Designing a minibinder against a Rieske domain protein

The target was a Rieske 2Fe-2S domain-containing protein from Actinomycetes, possibly a single domain of it: MRDRVVVGRSADLADGDRLVVDVDGTEIGVFRIGGELYAYGNYCVHAGGPVCQGMIINRVVERLDADGRSLGDAFSDDVHIVCPWHGYEYDLRTGAHPGDPRVRLRDYRVFEQGGEIVVEL

The starting design was a 93-residue minibinder: SREEYEEQVRELARKMTEMFEEVAGDNEKARALVEEFKEKAAGIDELPKSEAKDIFTEYLNKVFNVLTEEQKLKFLKKYYELLPFMEEFHRNQ

Predicted structure:
Amino acid sequence: MRDRVVVGRSADLADGDRLVVDVDGTEIGVFRIGGELYAYGNYCVHAGGPVCQGMIINRVVERLDADGRSLGDAFSDDVHIVCPWHGYEYDLRTGAHPGDPRVRLRDYRVFEQGGEIVVEL
Amino acid sequence: SREEYEEQVRELARKMTEMFEEVAGDNEKARALVEEFKEKAAGIDELPKSEAKDIFTEYLNKVFNVLTEEQKLKFLKKYYELLPFMEEFHRNQ
Repeated sequence: MRDRVVVGRSADLADGDRLVVDVDGTEIGVFRIGGELYAYGNYCVHAGGPVCQGMIINRVVERLDADGRSLGDAFSDDVHIVCPWHGYEYDLRTGAHPGDPRVRLRDYRVFEQGGEIVVEL
Repeated sequence: SREEYEEQVRELARKMTEMFEEVAGDNEKARALVEEFKEKAAGIDELPKSEAKDIFTEYLNKVFNVLTEEQKLKFLKKYYELLPFMEEFHRNQ
């Protein structure tokens, strides 16, 4: 039987933000990206660093005008978390390292119910 | 050795300070955070390694999150240049 733990209120987690909580000895990061929730273990696959406490960044892209000329750099909608120890990046919607999708964070089911954020262990 | 660690942590703090200052420009919020980081990093070689790591993590986030879009692009470019030094510092947990 899977345990369900309330980790916070929906109103406390704005889009683009994270909550990092200790859930019965397991540190879990919960992210709201594009209105959706994602939850990952706070353990970078590379060397165990606290990945969920890293920078949340958007992938940089080059914008082009109708003629294919550069309008400069901008941030895309692809959102990554960057482990603060060694800079390993993971796509926040999938948990996977962009360079090798077999390298991925431990993920958890997460959902909202009654104004609360619930993680399933 | 202890001497090698102290040199590494001081060097990383210096490089991070230089990056933060270069990116902050006239952004008052960022400049205030850079001064705060410099105060916390004073004597960083006398702190436990875990505490030094927390300070670096904290200020990378704090500074990045108050930047404009243009400044964030500059920050990321310089941050990627900093990664080899961070990688060396975090080696041998």

The site combined strands, loops and a little helix. Target M55, I57, V60, F75 and V82 offered a hydrophobic surface on the strands, accompanied by the acidic D73 and E89. Target Q53 lay in a helix, and a loop presented the rings of P84, W85 and H86.

The binder met this surface with its third and fourth helices. Along helix 3, binder K53 and T57 lay against the target loop, N61 hydrogen-bonded to the backbone of target Q53, and F64 covered target M55 and I57. Helix 4 ran from target F75 across the strands to target W85 and H86. All structures and binding effects described here were computed, and none has been checked by experiment.

The first variant changed L to Y at position 73, in helix 4, and computed binding went down sharply. The leucine had rested against target V60, D73 and F75, and the tyrosine reached the same residues, while binder L76 picked up target M55. The contacts alone did not explain the loss, though a rigid, bulky ring may have fitted poorly where a leucine sat comfortably. The starting design remained the current lead.

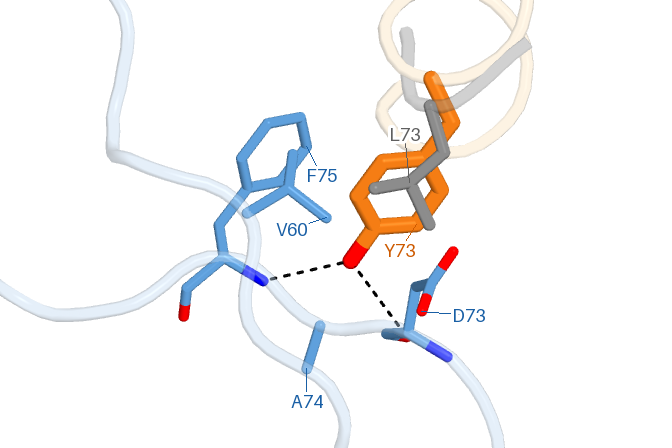
L to Y at binder position 73, with the old side chain in gray, the new one in orange, and target V60, D73, A74 and F75 in blue. The close-ups each come from a single predicted structure, whose polar contacts are dashed; only those that persist from model to model count as bonds in the text.

Changing T to D at position 57 together with Q to F at position 93 gave a far poorer predicted binder. In helix 3, the threonine had touched target Q53 and P84. The aspartate kept only P84, and binder K53 came away from target W85. Position 93, at the end of the binder, had no lasting contact in either form. A carboxylate beside a proline ring could be costly to desolvate, which makes the aspartate the likelier cause, although it was not tested alone.

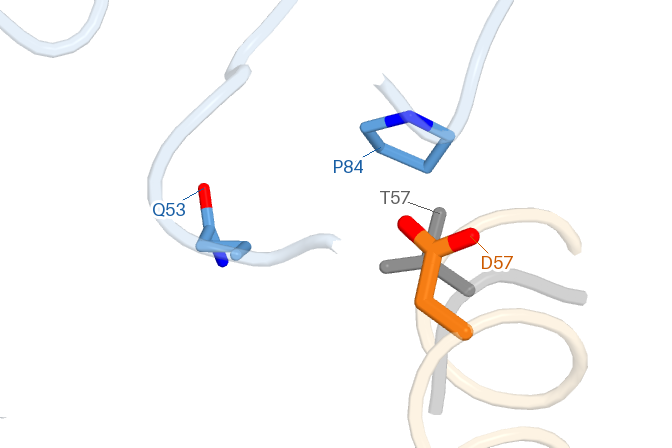
T to D at binder position 57, beside target Q53 and P84.

With E to M at position 69 and Y to D at position 79, predicted affinity fell steeply. Both positions were in helix 4, where E69 had leaned on target F75 and Y79 on target M55 and V82. The variant could not be placed reliably on the target, so its contacts were unknown. Trading an aromatic ring for a short, charged group over hydrophobic residues was plausibly the more damaging change.

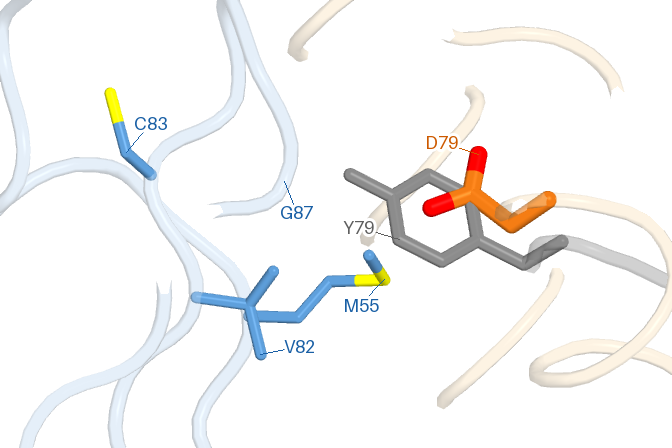
Y to D at binder position 79, with target M55, V82, C83 and G87.

The next variant combined K to E at position 53 with T to I at position 57, and computed binding went up. In helix 3, the lysine had lain against target W85, which the glutamate only grazed. The isoleucine retained the threonine's contacts with target Q53 and P84. Isoleucine is branched like threonine but has no hydroxyl, so it may have suited the proline better, and it is also more at home in a helix. The gain could not be assigned to either substitution, and both were carried forward in the current lead.

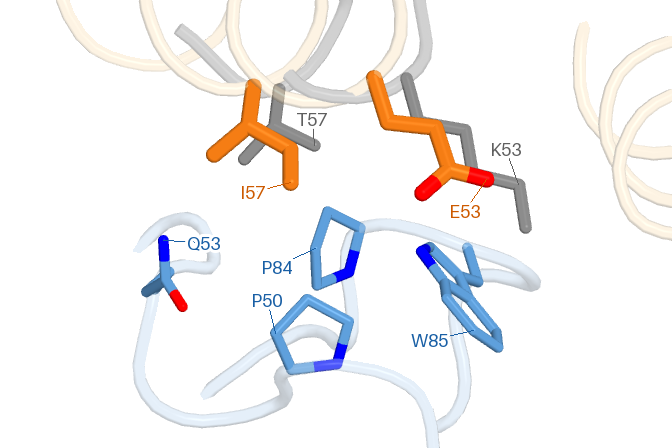
T to I at binder position 57 and K to E at position 53, with target P50, Q53, P84 and W85.

On that background, L to M at position 73 left predicted affinity about level. The leucine now touched target V60, D73, A74 and F75, and methionine kept all but V60. A flexible hydrophobic chain of similar volume was apparently acceptable where tyrosine had not been. The current lead kept its leucine.

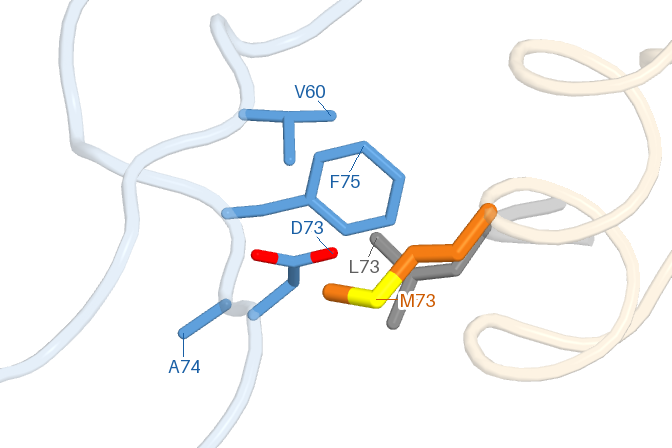
L to M at binder position 73, among target V60, D73, A74 and F75.

A variant with Y to P at position 80 was expected to be a much weaker binder. The tyrosine had made a hydrogen bond from helix 4 to target E89, and with proline no dependable binding arrangement emerged. Proline cannot make that bond, and it also lacks the backbone amide hydrogen that a helix relies on. The loss may therefore have reflected a distorted helix as much as a missing contact.

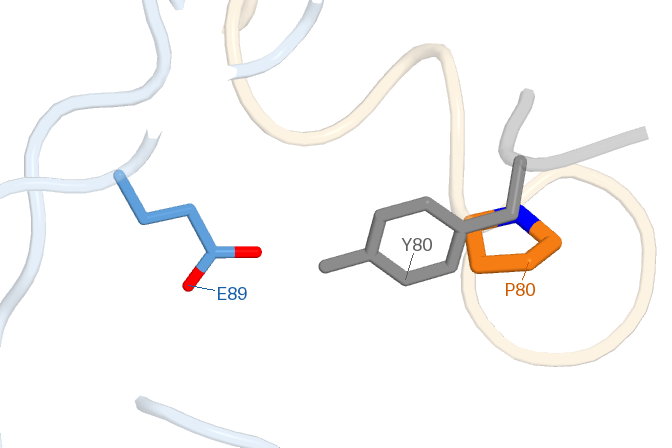
Y to P at binder position 80 near target E89, with the variant laid onto the earlier design's pose.

Computed binding dropped a long way with K to L at position 72 and E to D at position 87, both in helix 4. The leucine still lay on target F75, as the lysine had, and the aspartate stayed against target H86 and added a hydrogen bond to it. Binder E53 also gained a hydrogen bond to target W85, and binder F64 reached target I56. Nothing in these contacts accounted for the result, a reminder that a busier interface need not be a better one.

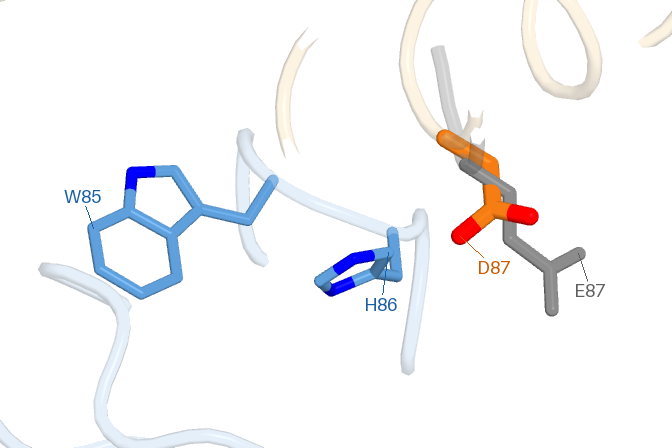
E to D at binder position 87, next to target W85 and H86.

Pairing F to L at position 64 with K to F at position 72 produced a much poorer predicted binder. Binder F64 had covered target M55 and I57, and K72 had flanked target F75, but the variant's placement was too uncertain to read. Leucine may have left the hydrophobic patch underfilled, or the new ring may have crowded target F75. Like the preceding variant, this one had lost K72, although neither isolated that change.

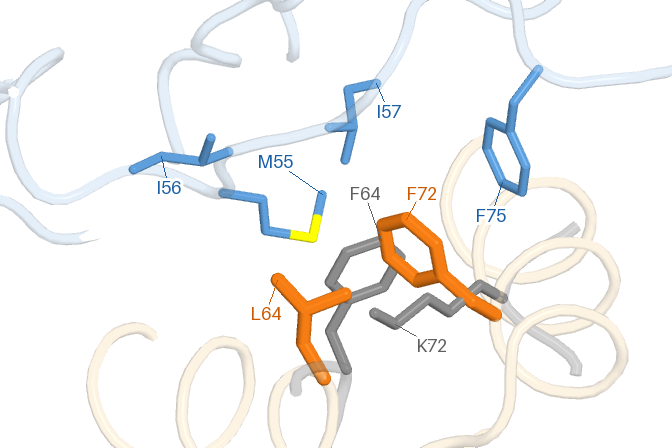
F to L at binder position 64 and K to F at position 72, with target M55, I56, I57 and F75.

When E to V at position 53 was joined by N to L at position 61, predicted affinity fell heavily. The valine, like the glutamate, only brushed target W85. The leucine touched target M55 but gave up the asparagine's hydrogen bond to the backbone of target Q53, and binder I57 lost Q53 as well. New contacts from binder L76 to target M55, and a salt bridge from binder K77 to target D73, did not compensate. The asparagine may have helped hold helix 3 in register, something a nonpolar side chain would do less precisely.

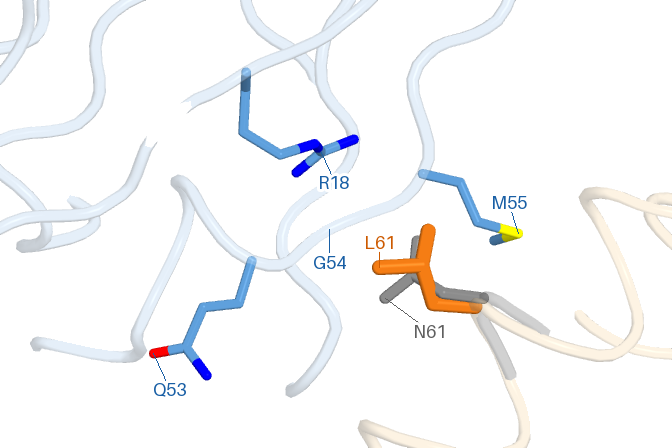
N to L at binder position 61, with target R18, Q53, G54 and M55.

Substituting L to S at position 73 and H to I at position 90 made computed binding go down. Serine kept only target F75, letting go of V60, D73 and A74, while isoleucine kept target W85 but lost H86. Elsewhere, binder E53 and M86 engaged target W85 and binder L76 reached target M55, while binder L83 left target G87. Thinner packing toward both ends of helix 4 was a reasonable explanation, with the share of each end unresolved.

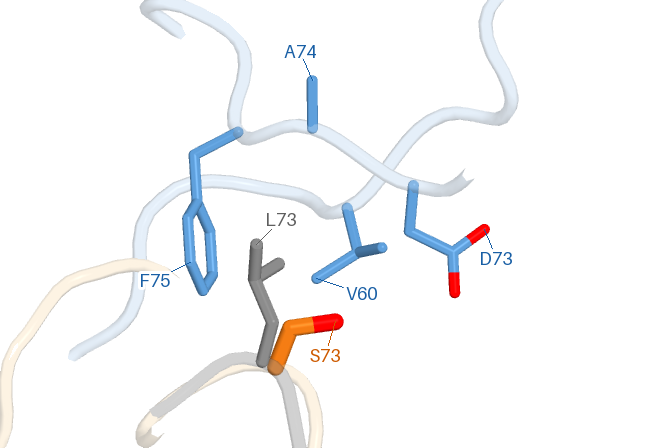
L to S at binder position 73, facing target V60, D73, A74 and F75.

With I to K at position 57 alongside L to S at position 73, the design was expected to be a far weaker binder. No trustworthy complex emerged to show what became of the isoleucine's contacts with target Q53 and P84, or the leucine's with the target strands. The fall was larger than in the other serine variant, which suggested that lysine added a penalty of its own. Charges of both signs at binder position 57 had now accompanied large losses.

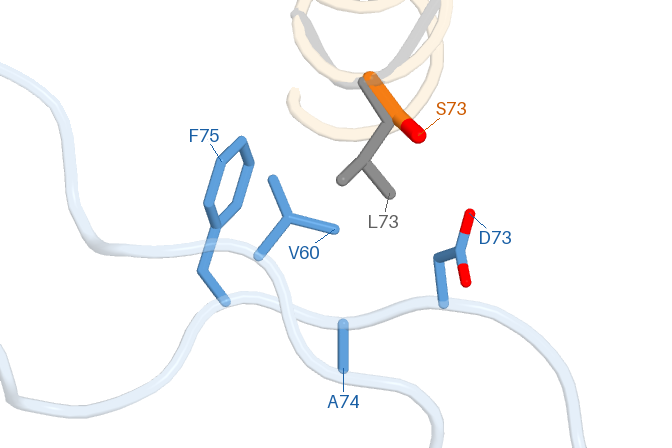
L to S at binder position 73, with the variant superposed on the earlier design's pose beside target V60, D73, A74 and F75.

Changing F to W at position 64 made little difference to computed binding. Tryptophan preserved the contacts with target M55 and I57, extended to target F75, and hydrogen-bonded to the backbone of target I56. There seemed to be room for a larger ring, but the added contacts brought no evident benefit, and the substitution was not kept.

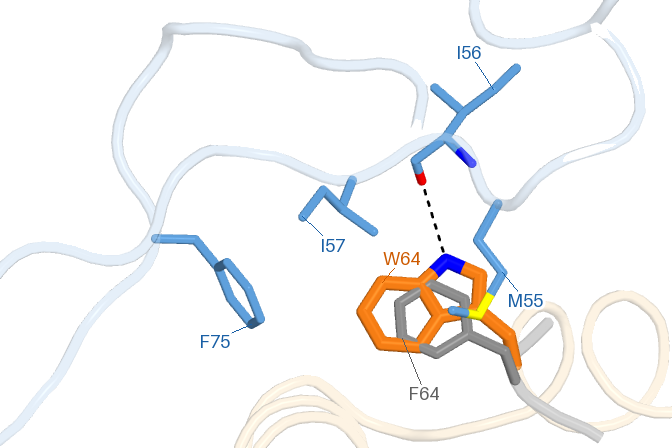
F to W at binder position 64, with target M55, I56, I57 and F75.

Combining L to M at position 60 with E to S at position 87 gave a better predicted binder. In helix 3, the leucine had scarcely reached target M55, whereas the longer methionine settled against it. In helix 4, the glutamate had rested on target H86, while serine only skimmed W85 and H86. Binder Y79 also regained its starting contact with target V82. Closer packing around target M55 may have helped, as may removing an acid beside the loop, and the pair could not separate the two. Both substitutions joined the current lead.

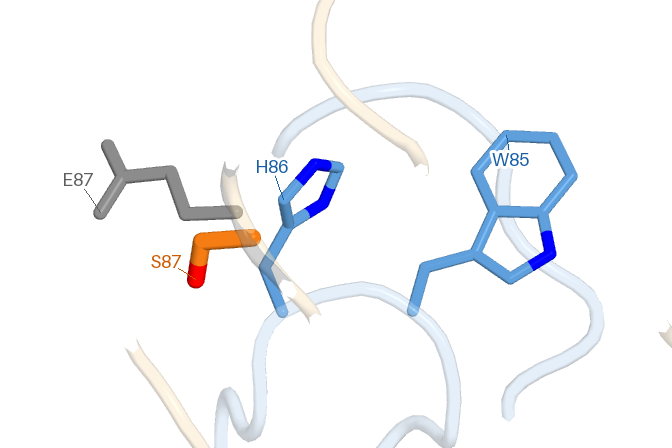
E to S at binder position 87, beside target W85 and H86.

With F to Y at position 64, predicted affinity rose. Tyrosine covered target M55 and I57 just as phenylalanine had, so the contacts did not reveal why. One possibility is that it preserved the fit of the ring while offering a hydroxyl to water at the edge of the patch. Because the substitution came alone, the gain belonged to it, and this variant became the current lead.

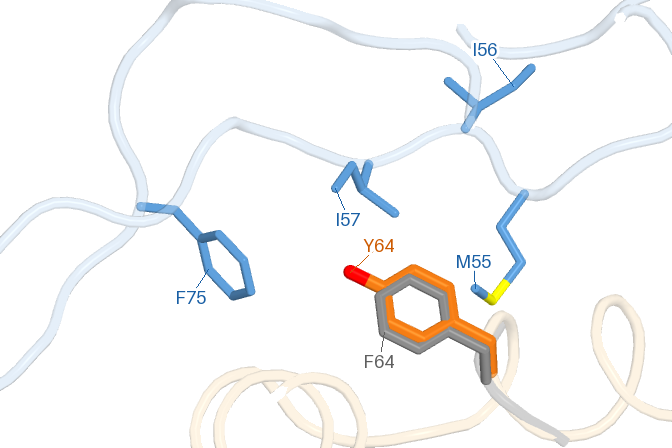
F to Y at binder position 64, with target M55, I56, I57 and F75.

A change of K to I at position 77 left computed binding essentially unchanged. In the current lead, this helix 4 lysine formed a salt bridge with target D73, whereas isoleucine made no persistent contact. The bridge was apparently worth little, as is common when water competes for surface charges. The lysine stayed.

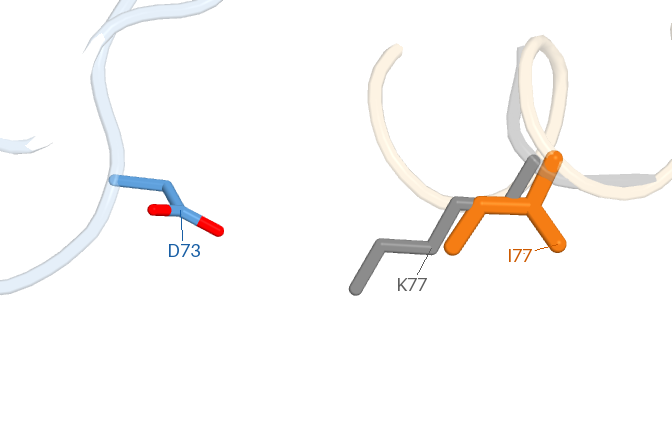
K to I at binder position 77, near target D73.

The variant with E to D at position 53 and L to M at position 73 was about as good a predicted binder as the current lead. Binder E53 had both lain against target W85 and hydrogen-bonded to it, and the shorter aspartate retained only the bond. Methionine again lost target V60 while keeping D73, A74 and F75. These conservative changes seemed to preserve what mattered, but neither was adopted.

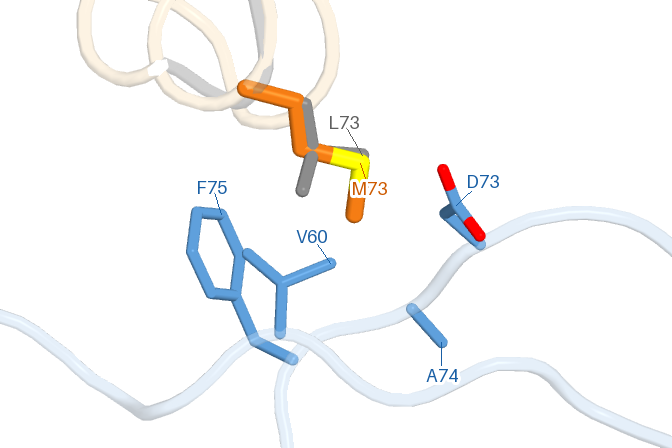
L to M at binder position 73, with target V60, D73, A74 and F75.

Introducing I to F at position 57 and L to R at position 73 lowered predicted affinity. Phenylalanine added target P50 and W85 to the existing Q53 and P84, while binder E53 lost its hold on W85. Arginine touched target D73 and F75 but lost V60 and A74. It formed no salt bridge with target D73, and the one from binder K77 disappeared. The ring may have displaced its neighbor, or the charge may have suited the hydrophobic patch poorly.

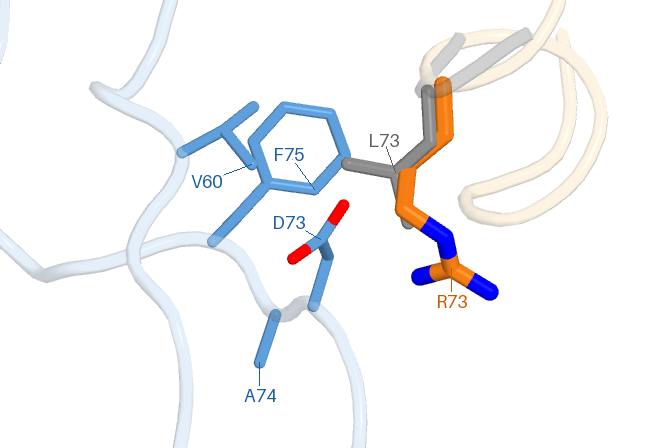
L to R at binder position 73, among target V60, D73, A74 and F75.

With Y to R at position 64, the design was expected to be a weaker binder. Arginine still lay across target M55 and I57 and added a hydrogen bond to the backbone of target I56. However, binder N61 lost target M55, and binder L76 lost target F75. A flexible, charged chain probably supported the surrounding packing less well than a ring. As with tryptophan, reaching that backbone brought no net gain.

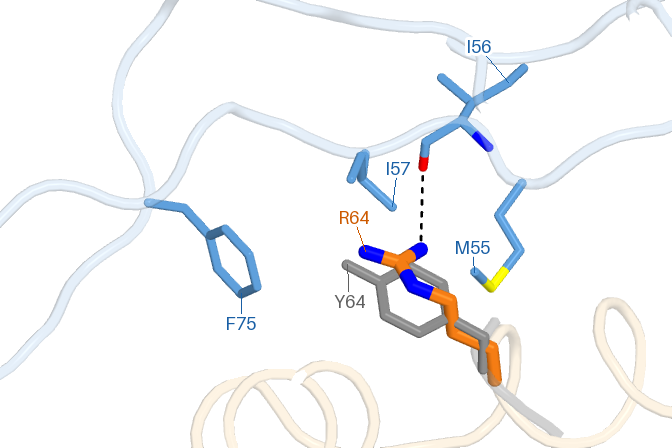
Y to R at binder position 64, with target M55, I56, I57 and F75.

Predicted affinity held roughly steady with M to Y at position 86. The methionine, in helix 4, had rested on target P84, whereas tyrosine only glanced off P84 and W85. Binder E53 lost its contacts with target W85, and the salt bridge from binder K77 to target D73 went too. These interactions therefore seemed to contribute little, and the current lead was retained.

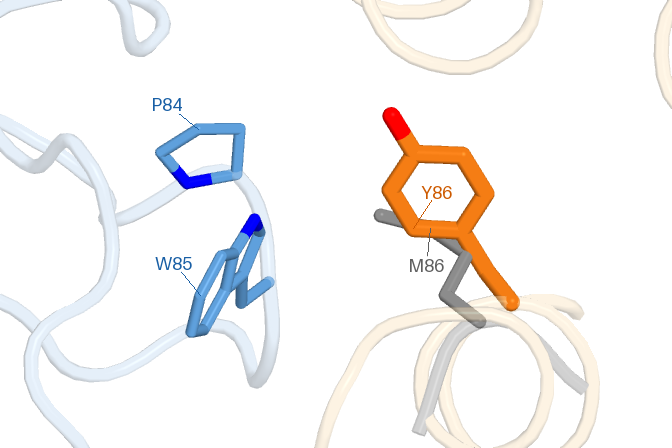
M to Y at binder position 86, beside target P84 and W85.

The best design overall carried K to E at position 53, T to I at position 57, L to M at position 60, F to Y at position 64 and E to S at position 87. It was a far better predicted binder than the starting design, and its interface was modeled with confidence.

Its sequence was: SREEYEEQVRELARKMTEMFEEVAGDNEKARALVEEFKEKAAGIDELPKSEAEDIFIEYMNKVYNVLTEEQKLKFLKKYYELLPFMSEFHRNQ

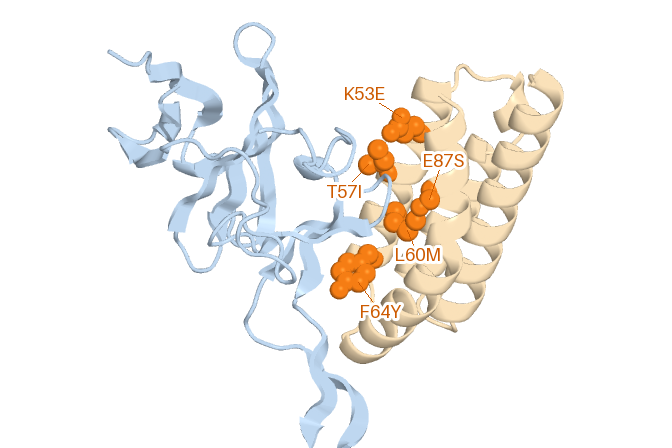
The whole final complex, with the target in pale blue, the binder in pale orange, and the side chains that differ from the start as orange spheres.

Taken together, the predictions favored well-fitted hydrophobic coverage of the target strands. Around target M55 and I57, that meant an aromatic ring at binder position 64, with tyrosine preferred, supported by binder M60, F75, L76 and Y79. Against target V60 and F75, binder position 73 was best served by leucine or methionine. Tyrosine there was strongly disfavored, and serine and arginine appeared only in poorer pairs. Beside target Q53 and P84, the favored designs had isoleucine at binder position 57 and a backbone hydrogen bond from N61, with an acid at position 53 and a small serine at position 87 near the loop. Those preferences, like that for M60, rested on paired substitutions.

The predictions argued against charge at binder position 64 and proline in place of Y80, the partner of target E89. More tentatively, they argued against charge at binder position 57, an acid at position 79, and replacing K72 or H90. Binder positions 77 and 86 were more forgiving. Extra hydrogen bonds and salt bridges were unreliable guides to computed binding, which tended to favor intact helices and side chains matched in size to the target's hydrophobic surface.